Redesigning a nanobody against a Bacillus DUF1878 protein

The target is a DUF1878 domain-containing protein from Bacillus, or possibly one domain of it: MENMELEDRLALIEFRQQLLFENTEFSRFLFETKVTKEQLDRIFDLMDALSEEIREEKLITHSSYEQQIYEIVPAKRGNYHFAESISRILHEGRRWPEVFEHVYGSMEKFKSYLNKK

The starting nanobody, numbered sequentially rather than by an antibody scheme, is: EVQLVESGGGLVQPGGSLRLSCTASGMLKGIISMGWYRQAPGNQRELAATISRGGTTNYADSVKGRFTISRDKNTVYLQMNSLKPEDTAVYYCHLEKFRLFEGDIEYWGQGTQVTVSS

Folding the sequences together gives this model.
């Protein structure tokens, strides 16, 4: 097992403490799934990129979205609920709402949820 | 961190048109929306128009049909047609950015004067 430098370990602990203090659905999700700050930054970069592709009318399938999430968080590879939850929780907070709507909005299990918006 | 630079204001006769632009620079990841608020002397600052990162627009009732907001990357434009004396105000570029901790953050431009006068 490789040792982390002390500063990296302290930064990780501080980030996880901030998640606990913030205590939103999203911050608890990140804490429980053990997403690191570096992974989260990459997830946000992905959300920005996907939003721009959607504005350019490109098709993004749920499998393509999910695979890109797995590349960022390899420990969650194959866990489609993890990938769905990221976009859904962000949608509920009005953050990149077009991503969840585009990727999952045509699925039957989500149509009732989205139509009430 | 984030800077907003507006241009395009000025003096115009009723019925005239102006086009405002605002360019954002700096640390721009996580933008929720960009847009324009306006403030006439003695009044509260009020929304004129916003556009989300995904392209969803929102307009104040008082400007619907006359103003059009659009976005090209980090530049937002407000096309103002059929201008009325009531549109006279300082127009402020506004940017809202997602922040995981401590709430979302807003940035404001310095403002540009629009005067509609006969």

However plausible they seem, all structures and binding effects here are computed, not measured.

The first variant is L100Y in the binder's CDR3, where the leucine packs against target F15, F26, L30 and L40. Predicted affinity decreases relative to the starting design, which remains the current lead. The variant has no reliable pose, but a rigid ring with a polar tip may fit this greasy patch less well than leucine.

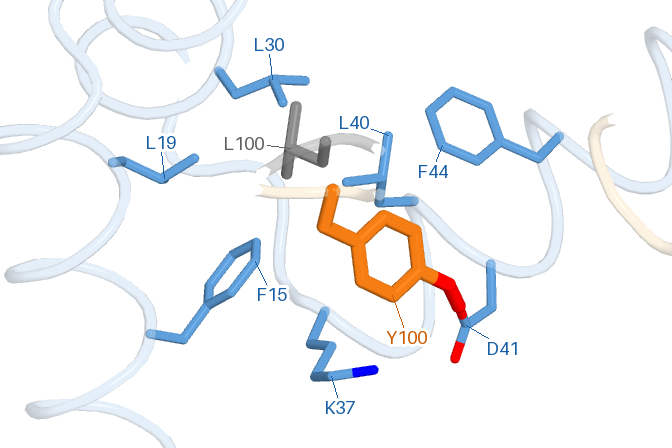
L100Y near target F15, L30 and L40, with the old side chain gray, the new one orange and target residues blue. Dashes in these pictures mark polar contacts in a single prediction; only those that persist from model to model count as bonds in the text.

F98H+L100W replaces the same leucine along with binder F98, which rests on target F44, R95 and W96. This binder is predicted to hold the target much more loosely than the current lead. It cannot be placed with confidence. Histidine is smaller and more polar than phenylalanine, and tryptophan far bulkier than leucine, so either could be responsible.

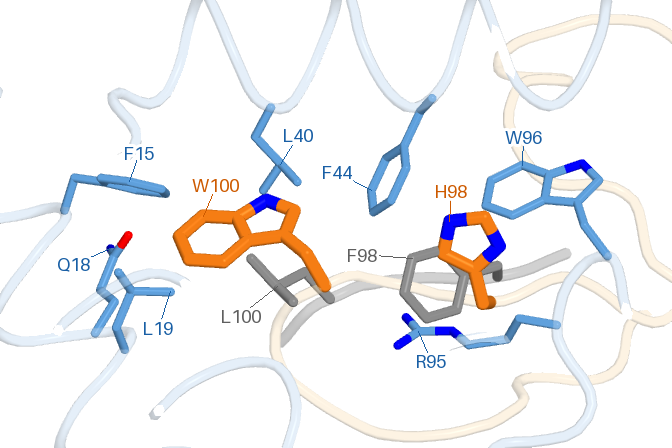
F98H+L100W with target F15, L40, F44, R95 and W96.

L100Y+F101Y pairs the tyrosine at 100 with another in place of binder F101, whose ring lies against target F15, Q18, L19 and E22. The variant is expected to associate far less readily than the current lead. Its pose is uncertain, though the drop exceeds that for L100Y alone, suggesting that the second tyrosine adds a cost.

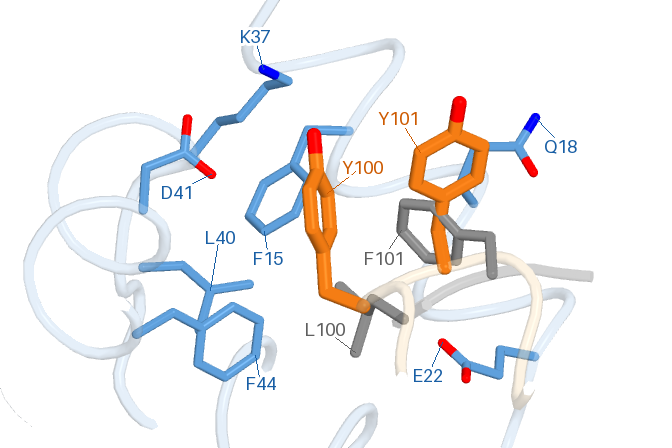
L100Y+F101Y with target F15, Q18, E22 and L40.

F101Y alone changes only the ring touching target F15, Q18, L19 and E22. It likely makes a much looser binder than the current lead. No dependable pose emerges. Since the only addition is a hydroxyl, I infer that this site lacks either room or a hydrogen-bond partner for it.

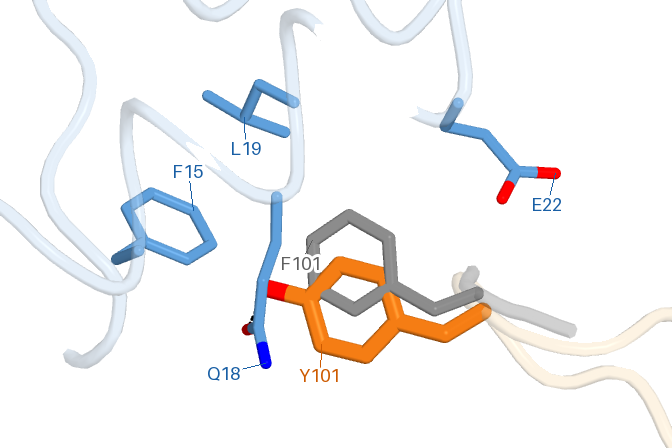
F101Y with target F15, Q18, L19 and E22.

K29Y+G30I moves to CDR1, where binder K29 forms a salt bridge with target D45 and the G30 backbone hydrogen-bonds to target D48. With both in place, predicted binding falls steeply. The model settles on no clear arrangement. Giving up a positive charge and putting hydrophobic groups beside two aspartates could explain it, though the two replacements cannot be separated.

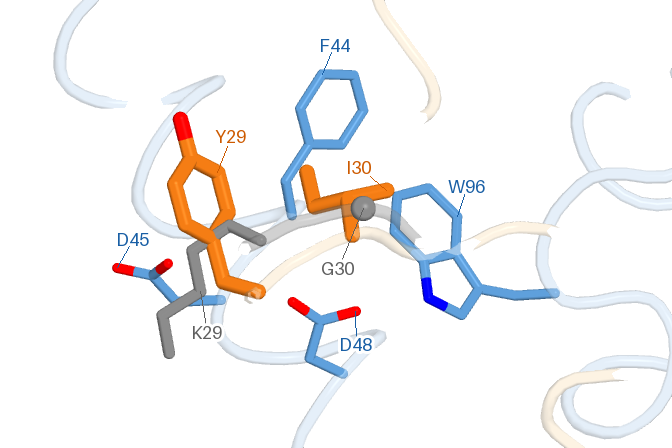
K29Y+G30I laid onto the earlier design's pose, with target F44, D45, D48 and W96.

F98W enlarges the binder ring that sits on target F44, R95 and W96. Computed affinity increases greatly, and this variant becomes the current lead. The tryptophan keeps those partners and also reaches target F26 and L90, so its broader face probably fills the hydrophobic site better. Elsewhere, binder S52 and T56 gain hydrogen bonds to target E98, while binder L100 slips off target F15 and L30.

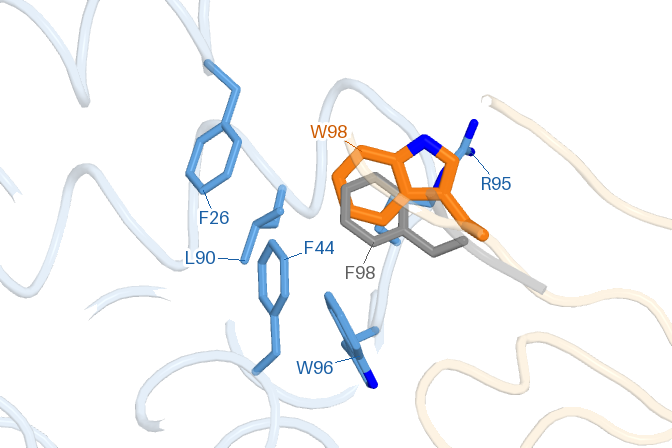
F98W among target F26, F44, L90, R95 and W96.

R53S+L100M comes next. Binder R53, in CDR2, now packs on target D48, S51 and E52 and forms salt bridges with both acids, while L100 only grazes target L19, F26, L30, L40 and F44. The pair is predicted to bind more tightly and is carried forward as the current lead. M100 packs against target F26, S27, L30 and F44. S53 hydrogen-bonds to target S51 and R55 through backbone contacts, and also to E98. The binder's G54 backbone picks up target E98 as S52 and T56 release it, and binder I32 leaves target R95. Flexible methionine may seat better, or small serine may let CDR2 approach more closely; neither is tested alone.

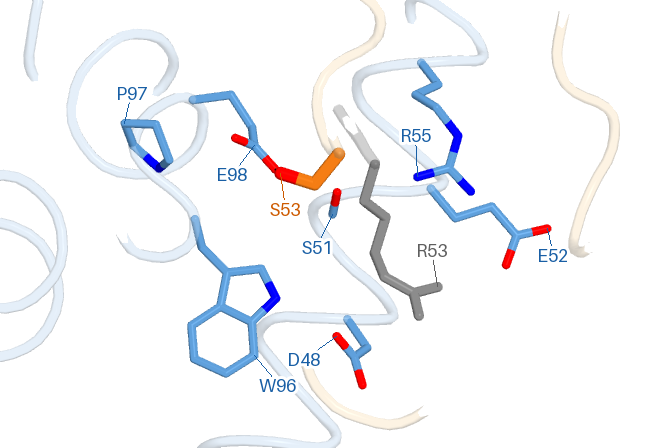
R53S with target D48, S51, E52, R55 and E98.

D104W replaces a CDR3 aspartate that forms a salt bridge with target R95. The variant is modelled to associate much less readily than the current lead. The tryptophan lies against target R94 and R95, but here that packing apparently fails to repay the lost charge pair.

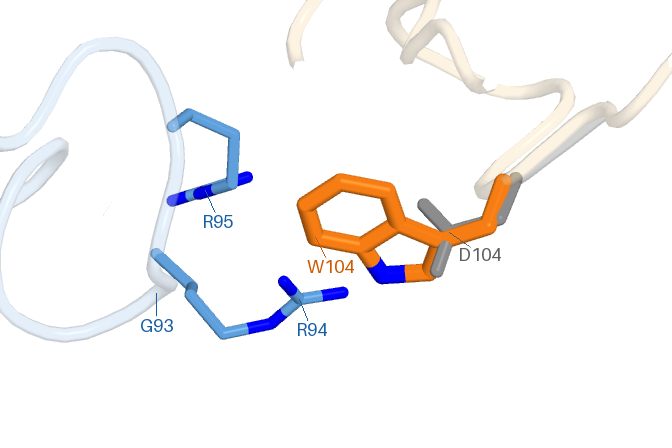
D104W beside target G93, R94 and R95.

G30D+G54A replaces two binder glycines whose backbones hydrogen-bond to target D48 and E98, respectively. The result is likely a far looser binder than the current lead, and its position on the target is unresolved. An aspartate could be repelled by target D48, and even a methyl group could disturb the CDR2 turn.

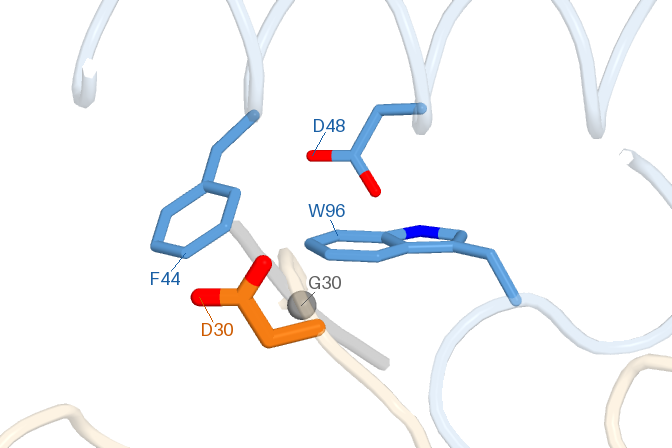
G30D with target F44, D48 and W96.

G30R+D104W again alters the glycine bonded to target D48 and the aspartate paired with target R95. With these in place, predicted binding rises, and the variant takes over as the current lead. R30 keeps the backbone bond, forms salt bridges with target D45 and D48, hydrogen-bonds to the D41 backbone and packs on F44, D45 and W96. W104 rests on target R95. Binder I32 gains target R95 and W96 and binder S52 regains E98, while S53 loses S51 and E98 and M100 loses L30. Because D104W alone scores so much worse in the same background, the credit goes to R30, whose long stem and charged tip seem to suit aromatics bordered by acids.

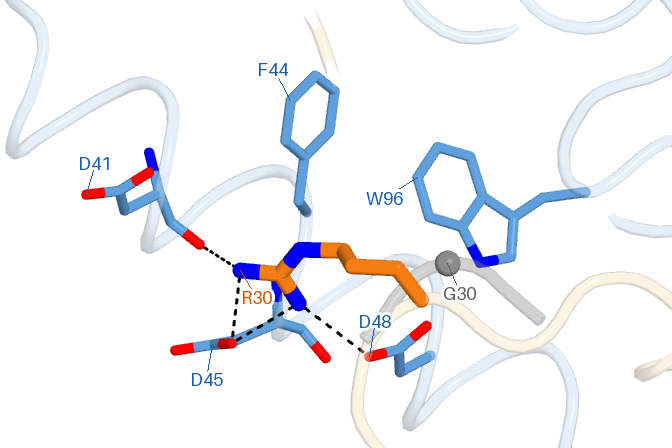
G30R with target D41, F44, D45, D48 and W96.

R30E+S53N replaces that arginine, engaged with target D41, F44, D45, D48 and W96, and the serine with a backbone bond to target R55. Predicted affinity decreases sharply relative to the current lead. No trustworthy pose results. Reversing the charge beside two aspartates is the obvious suspect, though the asparagine may contribute.

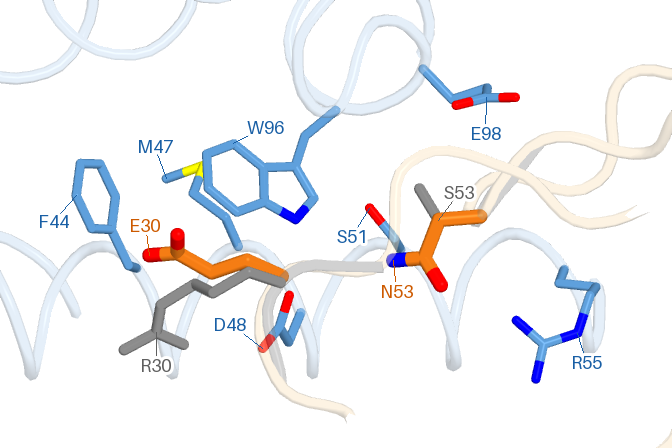
R30E+S53N laid onto the earlier design's pose, with target F44, D48, S51 and R55.

G55R changes a CDR2 glycine whose backbone hydrogen-bonds to target E98. This binder is expected to grip much more loosely than the current lead. The new arginine packs on the target's own R55, bonds to its backbone and forms a salt bridge with target E57. However, the glycine's bond to E98 disappears, as do binder S52's bond to E98, R30's packing on D45 and I32's on W96, although S53 regains E98. The new contacts probably come at the price of unsettling both loops.

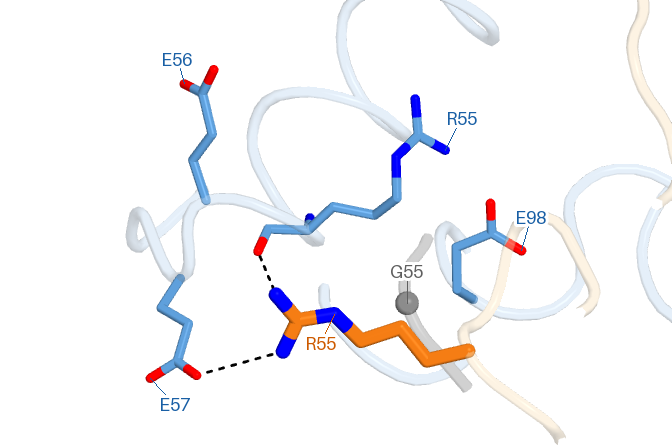
Binder G55R with target R55, E56, E57 and E98.

S53R+G54K replaces neighbours that make backbone hydrogen bonds to target R55 and E98, respectively. The computed association is far weaker than for the current lead. R53 merely brushes target D48, S51, E52 and R55, and K54 packs on E98 without a salt bridge. Binder R71 gains a salt bridge to target E52 and M100 recovers L30, but I32 loses R95 and W96 and R30 loses its packing on D45. Long side chains may keep this turn from lying close, even beside acids.

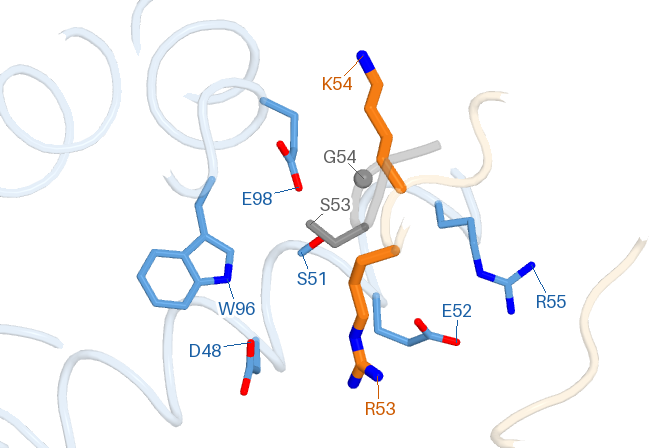
S53R+G54K with target D48, S51, E52, R55 and E98.

F101Y returns in the newer background, where the phenylalanine still contacts target F15, Q18, L19 and E22. It likely leaves the binder much looser than the current lead. The pose shifts, and the tyrosine ends up against target K37. Binder S52 and T56 meet target P97 and binder E96 pairs with target R95, but K29 loses its salt bridge and R30 its hydrogen bonds to D41 and D48. Once more, the original site seems not to accept the hydroxyl.

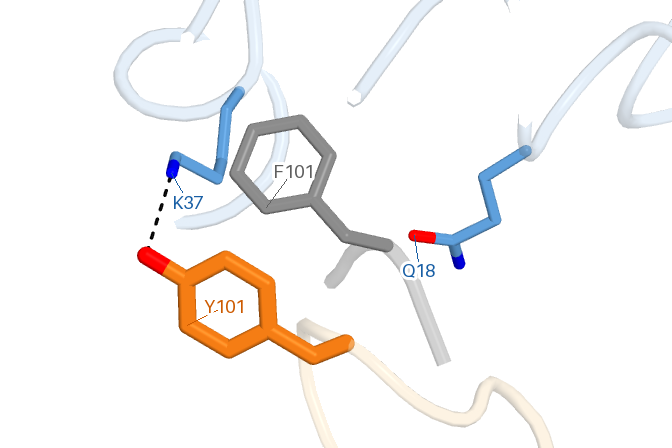
F101Y with target Q18 and K37, the old binder laid onto the new pose.

I32V trims one carbon from the CDR1 residue packed against target R95 and W96. With valine in place, predicted binding falls far below that of the current lead. V32 makes no lasting target contact, presumably being too short. Binder S52 and T56 lose bonds to target E98 and R30 loses packing on D45, which new contacts from S53 to E98 and M100 to L30 apparently cannot offset.

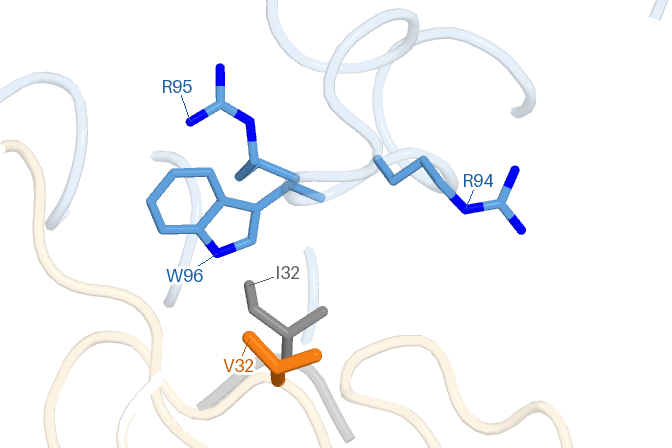
I32V beside target R94, R95 and W96.

R30Y+F101E replaces the binder arginine bridging target D45 and D48 and the ring lying on target F15, Q18, L19 and E22. Modelled affinity decreases greatly relative to the current lead. The pose is too uncertain to read, but tyrosine cannot form salt bridges, and glutamate would face hydrophobic residues and target E22. Either might suffice.

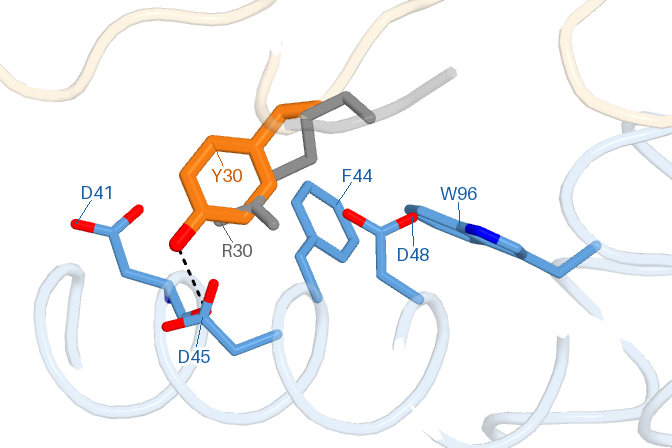
R30Y with target D41, F44, D45, D48 and W96.

W98F+M100L restores two starting residues. In the current lead, W98 touches target F44, R95 and W96, and M100 touches F26, S27 and F44. The reverted binder is predicted to bind more loosely. F98 keeps the same partners, whereas L100 packs only on target L40. Binder I32 loses target R95 and W96 and R30 its packing on D45, while binder K73 gains a salt bridge to E52 and W104 reaches R94. The smaller ring and branched leucine probably fill the site less well, though their shares are unknown.

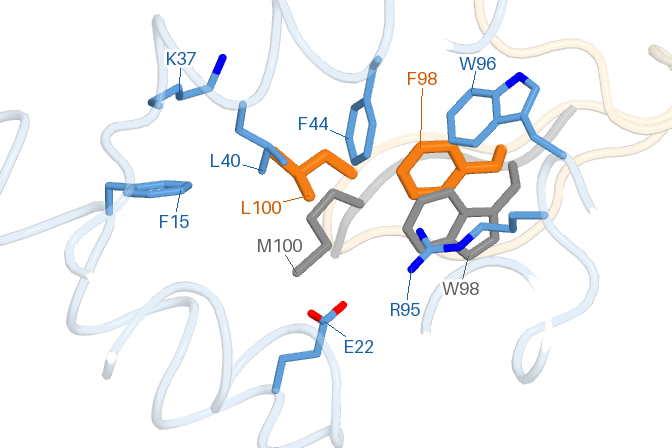
W98F+M100L with target F15, L40, F44, R95 and W96.

W98K+F101D puts charges in place of the binder rings on target F44, R95 and W96 and on target F15, Q18, L19 and E22. The variant is expected to associate far less readily than the current lead, and no convincing pose is found. Both replacements remove aromatic packing, and each would bring a like charge near target R95 or E22.

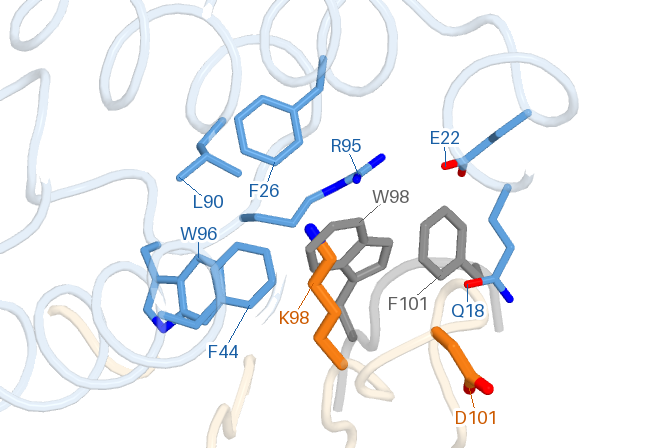
W98K+F101D laid onto the earlier design's pose, with target E22, F44, R95 and W96.

The best design overall is G30R+R53S+F98W+L100M+D104W, with a confidently modelled interface and predicted binding far better than at the start. Its sequence is: EVQLVESGGGLVQPGGSLRLSCTASGMLKRIISMGWYRQAPGNQRELAATISSGGTTNYADSVKGRFTISRDKNTVYLQMNSLKPEDTAVYYCHLEKWRMFEGWIEYWGQGTQVTVSS

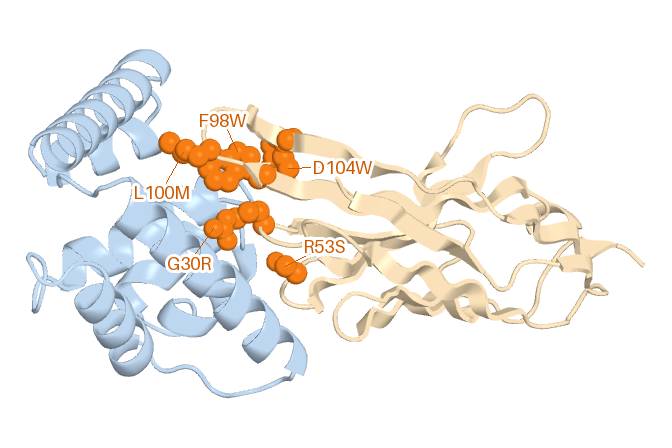
The final complex, with the target pale blue, the binder pale orange and side chains that differ from the start as orange spheres.

The predictions favor a binder that covers the target's hydrophobic surface with CDR3: tryptophan at 98 against F44, R95 and W96, a flexible aliphatic chain such as methionine at 100 against F26 and F44, and phenylalanine at 101 against F15 and L19. In CDR1 they favor positive charge, with K29 and especially R30 facing target D45 and D48, and an isoleucine at 32 long enough to reach target R95 and W96. In CDR2 they favor small residues, serine at 53 and glycines at 54 and 55, that let the loop hydrogen-bond to target R55 and E98. W104 is carried along with no demonstrated benefit.

They disfavor tyrosine at 100 or 101 and arginine at 55, as well as shortening I32. On the weaker evidence of paired replacements, it also seems best to avoid acidic or uncharged bulky residues at 30, charges at 98 or 101, and longer side chains at 53 and 54.